# Side-chain edits in a minibinder against an Actinomycetes methyltransferase

This site on a methyltransferase from Actinomycetes poses a problem of mixed chemistry. Aromatic and aliphatic side chains lie among charged groups and polar loop backbone, and a binder has to cover the nonpolar surfaces without leaving buried polar groups unpaired.

Target sequence: MVDISFLERTRAGYDRTAAGYADAFAGHLDDKPVDRAMLRAFADSVPAGWPVVDVGCGTGAATAILREYGAAVSGIDLSPNMIDQARRAWPSIDFTVGSMTALPLPDESVGGVCAWYSIIHVPDDALAGVFAEFRRVLIPGGVALAAFQVGDQPRHLTEAFGEHVDLVFERRRPDSVAESLGAAGLPVYAQLVRAPDDDGVESTPQGYLIARKPNRQQGVSP

The binder has 63 residues and forms two helices.

Starting sequence: MTEQKEKIIKKAEKVFKEFIEEQREEAKEEGGEGNEEVDKFLDELEIEAMFFIRHMGARMGML

Computed backbone of the complex, before any changes:
Amino acid sequence: MVDISFLERTRAGYDRTAAGYADAFAGHLDDKPVDRAMLRAFADSVPAGWPVVDVGCGTGAATAILREYGAAVSGIDLSPNMIDQARRAWPSIDFTVGSMTALPLPDESVGGVCAWYSIIHVPDDALAGVFAEFRRVLIPGGVALAAFQVGDQPRHLTEAFGEHVDLVFERRRPDSVAESLGAAGLPVYAQLVRAPDDDGVESTPQGYLIARKPNRQQGVSP
Amino acid sequence: MTEQKEKIIKKAEKVFKEFIEEQREEAKEEGGEGNEEVDKFLDELEIEAMFFIRHMGARMGML
């Protein structure tokens, strides 16, 4: 028989611990001027008055920066625990549990989609479907931002907590991601690749793509 | 500078691991007749912690 008091105390301890580390990570972009510049360029490119969704938002650090830059932003992440931490940290921002493979958003309902280091969890055979969802939810003239680690081979994480795991983090060539976006009807109009910071933390170049959903052709038929 | 970011991730792993181990010991002291349910609950928390820490690290560019 499970002692409910024990389970409640244990969950509370876990939540306090997770909150502490989420807070430590909240400002990790403060000293990354290129990252912030790409978030700013994206936010400024969104058609005025249209909402932005940050897909794979984690604990909301990039979401909060987009809000700081004036975006009407909300966050979506597959993990309920990430969403709980995001809501705690930024209670004025809407965060919901959802999948970027089937976004819980209507067709043509947002002016911007931000995928900030979140497509690295999407296997190659699912990426086209994710980008189709980005295009579906974007208005014509809307913009998408994708940020990711650059490389040719995935990184496998095979151990955590002294236990065997098999977590895959995709590393991608920017031109391959741009080709996939273009094939989904989201041609890339801005690309940046930066060298890894000399901080012992980043191990690869970092890639940033801004794509735009084409405007509808005016009602003249050739 | 890099030591601080690396220490945060490594410290998080250690802190969560020690927390889970302490809860397993506390469950034994409370006469854990439902040990299978408590063990499953604690295993699920450990998986949540692993996921949380690794995704935070990935978003910092560590992975």

All structures and changes in binding described here are computed, and none has been checked by experiment. Each candidate is made from the best design so far, called the baseline, and is compared with it.

## 1. R59A

Binder R59, in helix 2, hydrogen-bonds to the backbone of target G56, C57 and W116. The R59A variant is predicted to bind the target far worse. It cannot be placed reliably on the target, so its contacts are unknown, but the loss suggests that arginine anchors the binder.

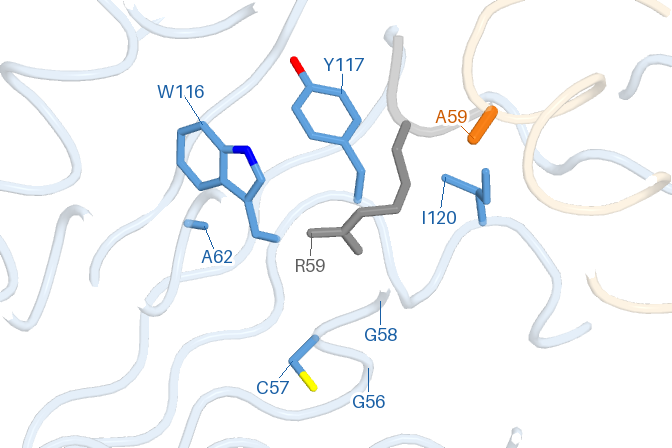
R59A near target G56, C57 and W116, with the old side chain gray, the new one orange and target residues blue. Dashes in these pictures mark polar contacts in a single prediction; a bond that most other predictions lack is treated as absent in the text.

## 2. E30D

Binder E30, in helix 1, forms a salt bridge with target R9 but sits near the like charge of target D3. Under E30D, the predicted affinity does not move appreciably. The shorter aspartate makes no lasting contact, so the lost attraction and the relieved repulsion may cancel.

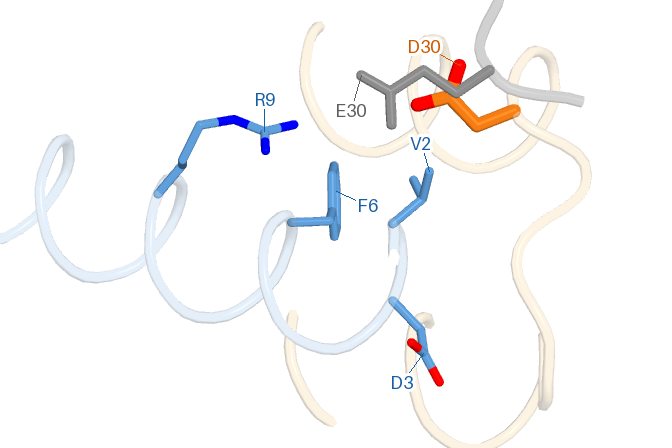
E30D beside target D3, F6 and R9.

## 3. F41L

F41L replaces a helix 2 ring that rests against target L7 and T10. The computed outcome for binding is essentially no change. Leucine reaches the same residues, which suggests that this patch does not require an aromatic partner.

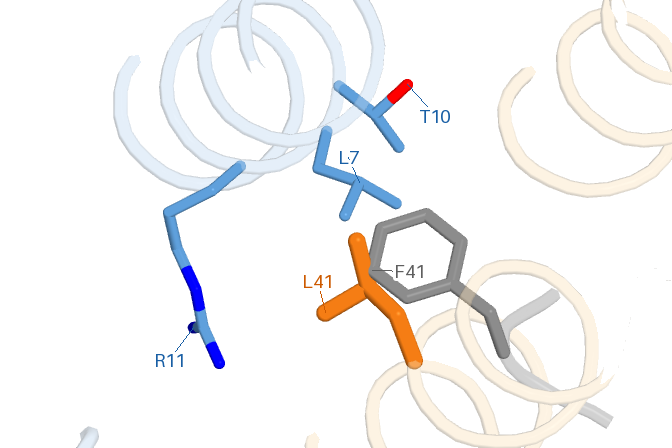
F41L with target L7, T10 and R11.

## 4. I9M

Binder I9, in helix 1, lies against target F25. If I9M is tested, it is expected to come out level with the baseline. Methionine does not hold the contact, which therefore seems to contribute little.

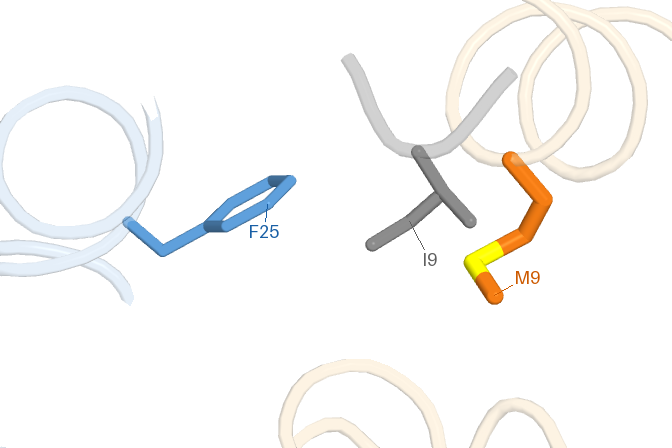
I9M and target F25.

## 5. K11Y

Binder K11, in helix 1, only grazes target Y21. The K11Y variant is predicted to bind about as well as the baseline. Tyrosine finds no steady partner, and contacts with target Y21 shift from binder V15 to binder F52 and I53 without evident benefit.

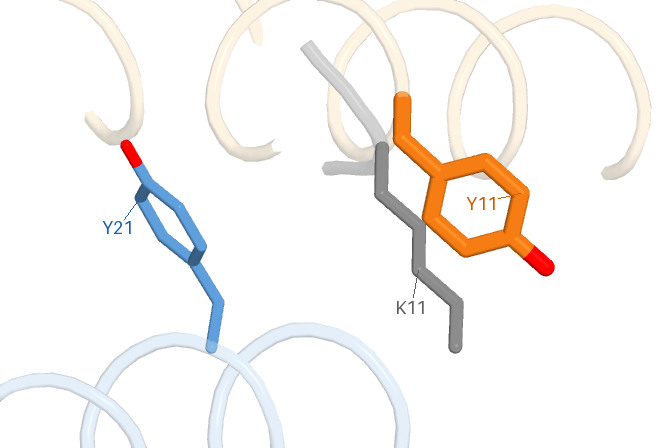
K11Y and target Y21.

## 6. R59S

R59S puts a small polar group in place of the binder arginine that bonds to the backbone of target G56, C57 and W116. Under this edit, the modelled affinity moves downward. As with alanine, no dependable pose emerges. A hydroxyl probably cannot replace the reach, charge and hydrogen-bond donors of arginine.

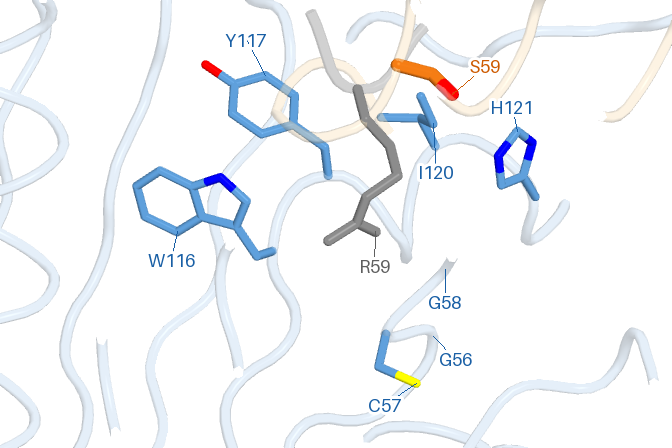
R59S, laid onto the earlier design's pose, near target G56, C57 and W116.

## 7. R54Y

R54Y changes a helix 2 arginine that lies against target L157 and L167. The predicted outcome for binding is a large improvement. Tyrosine packs against target L157 and A160, while binder F52 gains contact with target T59. A neutral ring probably suits this nonpolar patch better than a charge with no partner. R54Y is carried forward into the baseline.

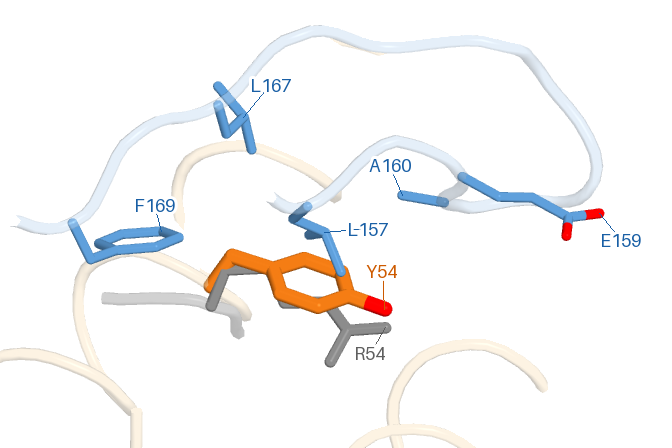
R54Y among target L157, A160 and L167.

## 8. I53F

Binder I53, in helix 2, touches target Y21 and F161, and its backbone hydrogen-bonds to that tyrosine. If I53F is tested, it is expected to fall far behind the baseline. Phenylalanine keeps no stable target contact, and the hydrogen bond from binder A49 to target Y14 also disappears. The ring is probably too bulky for the space between the target's aromatic residues.

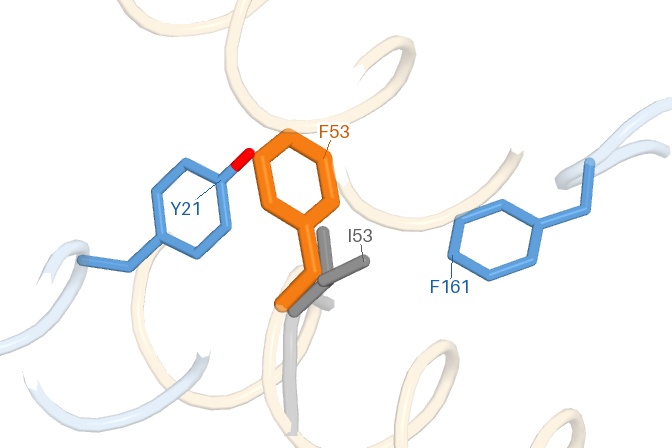
I53F with target Y21 and F161.

## 9. E26L

Binder E26, in helix 1, touches target F6 and forms a salt bridge with target R9. The E26L variant is modelled to bind about as well as the baseline. Leucine merely brushes target F6 and cannot form the bridge. As with E30D, an individual charge pair with target R9 appears dispensable.

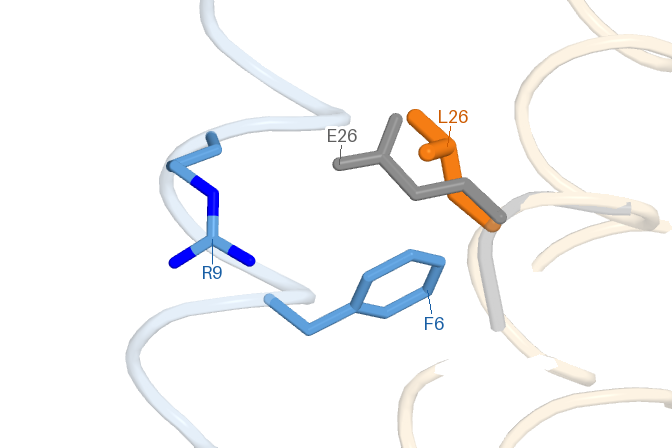
E26L beside target F6 and R9.

## 10. Q4K

Binder Q4, early in helix 1, makes only glancing contact with target G200. Under Q4K, the computed affinity stays about where it was. Lysine settles against that glycine, but this peripheral contact is probably too small to matter.

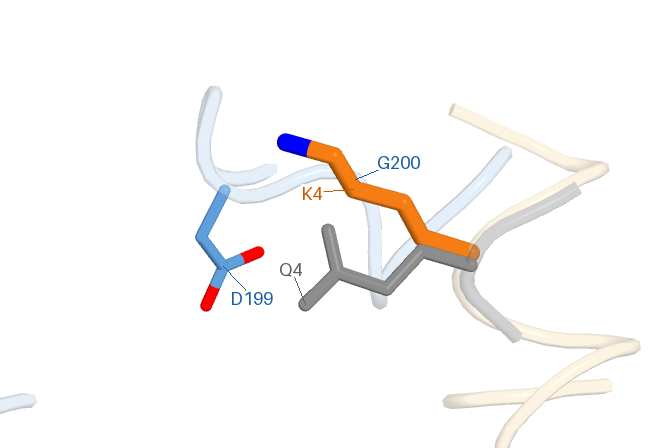
Q4K near target D199 and G200.

## 11. L63I

L63I alters the binder's C-terminal residue, which rests on target F169 and hydrogen-bonds through its backbone to target R171. The predicted outcome is no real change in binding. Isoleucine keeps both interactions, consistent with its similar size and nonpolar character.

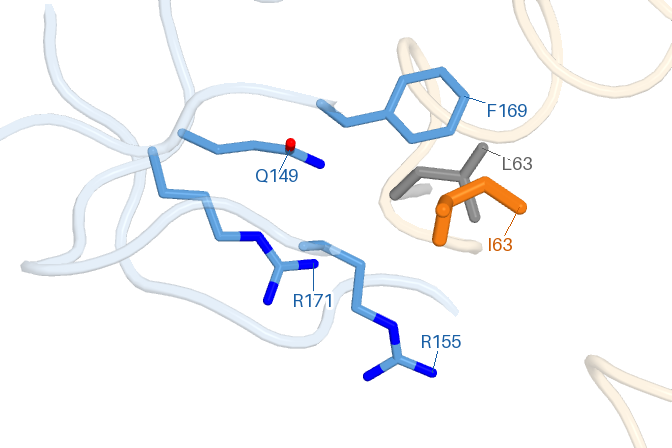
L63I with target F169 and R171.

## 12. G32L

Binder G32, in the loop between the helices, has no persistent target contact. If G32L is tested, it is expected to come out ahead of the baseline. Leucine reaches target D3 and F6, and probably helps by covering nonpolar surface that glycine leaves open. G32L joins R54Y in the baseline.

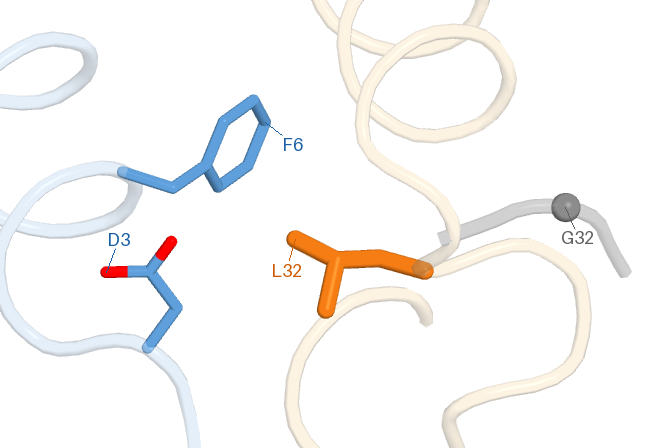
G32L near target D3 and F6, with the old binder laid onto the new pose.

## 13. Q4K

Q4K is now applied to the baseline carrying G32L, where binder Q4 has no steady target partner. The variant is predicted to bind about equally well. Lysine finds no partner either, which supports a minor role for this position.

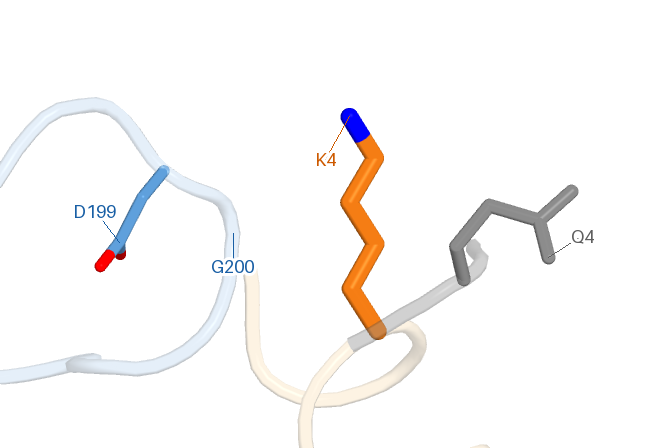
Q4K near target D199 and G200, with the old binder laid onto the new pose.

## 14. E13I

Binder E13, in helix 1, lies against target F161 and hydrogen-bonds to its backbone. Under E13I, the predicted affinity moves downward. Isoleucine still touches that residue but cannot make the bond, and binder A49 loses its packing with target Y14 and F161. These losses apparently outweigh new contacts between binder T2 and target G200.

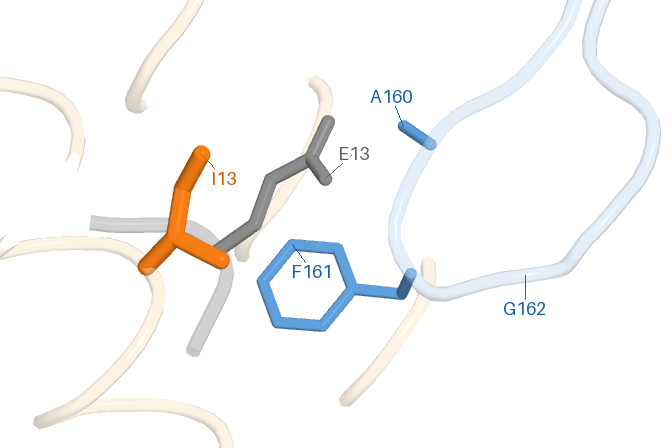
E13I beside target A160, F161 and G162.

## 15. M60L

M60L edits a methionine late in helix 2 that contacts target F25 and H28. The modelled outcome for binding is little or no change. Leucine retains both partners, so either nonpolar side chain seems to fit.

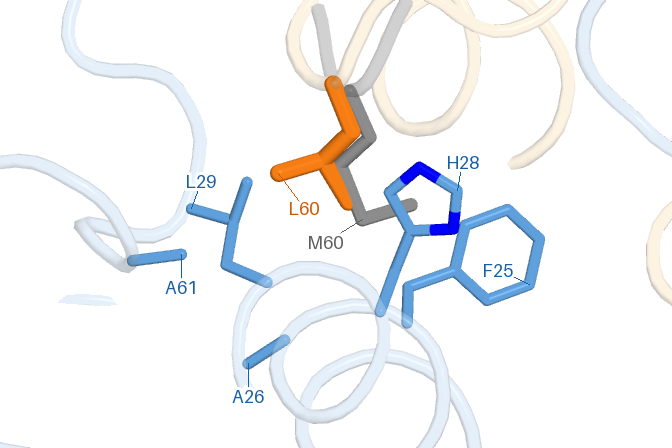
M60L with target F25 and H28.

## 16. F19V

Binder F19, in helix 1, covers T10, G13 and Y14 on a target helix. If F19V is tested, it is expected to come out behind the baseline. Valine loses these contacts and touches target T17 instead. It is probably too short to fill the hollow over target G13, which has no side chain.

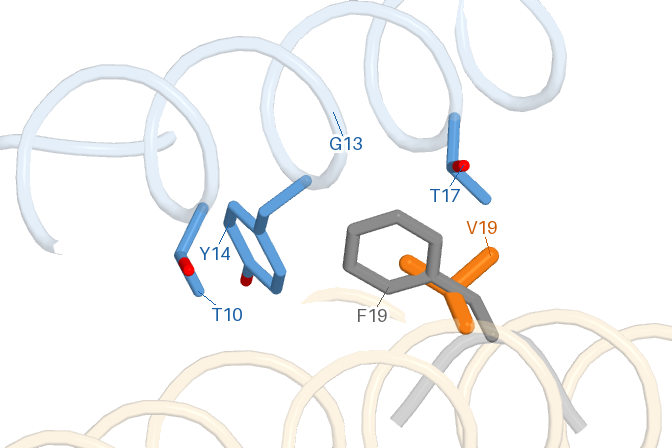
F19V with target T10, G13, Y14 and T17.

## 17. K5A

Binder K5, in helix 1, contacts target V201 in the baseline. The K5A variant is predicted to bind the target better. Alanine keeps that contact, while binder T2 gains a hydrogen bond to the backbone of target G200 and packs against target G200 and S203. Removing the long, charged side chain may let the binder's N-terminus settle onto this loop. K5A is carried forward.

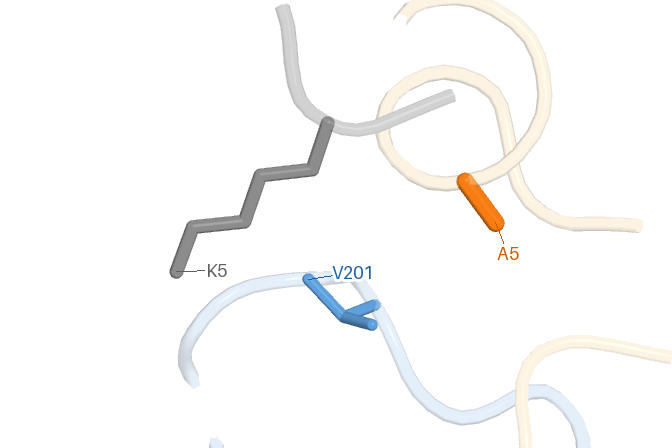
K5A near target V201, with the old binder laid onto the new pose.

## The best design and what the target favors

The best design carries K5A/G32L/R54Y and is predicted to bind far better than the start, with a confidently modelled interface.

Final sequence: MTEQAEKIIKKAEKVFKEFIEEQREEAKEEGLEGNEEVDKFLDELEIEAMFFIYHMGARMGML

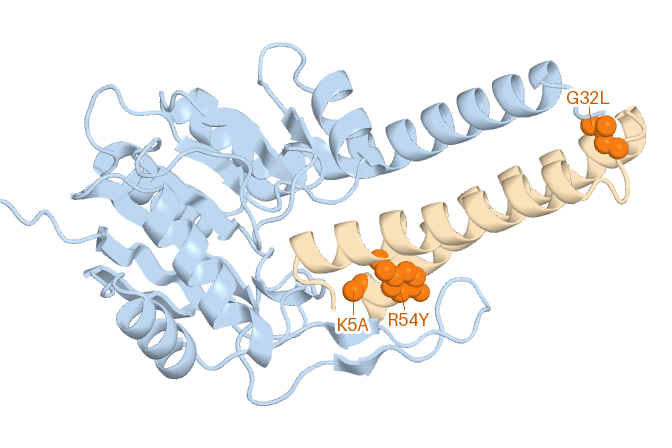
The whole final complex, with the target pale blue, the binder pale orange and the side chains of K5A/G32L/R54Y as orange spheres.

The predictions favor an interface built around binder helix 2, with arginine at position 59, isoleucine at 53 and tyrosine at 54. In the final model, binder R59 hydrogen-bonds to the backbone of target G56 and forms a salt bridge with target D77. Binder I53 fits against target Y21 and F161, and binder Y54 covers target L157 and A160.

Elsewhere on the binder, they favor a large ring at 19, a glutamate at 13 that can bond to the backbone of target F161, a leucine at 32 that reaches target F6, and a small residue at 5. Binder positions 4, 9, 11, 26 and 30 tolerate the edits tried, and 41, 60 and 63 each accept another nonpolar side chain. The predictions argue against shortening binder R59 or F19, enlarging I53 to a ring, or trading the hydrogen bond of E13 for nonpolar contact alone.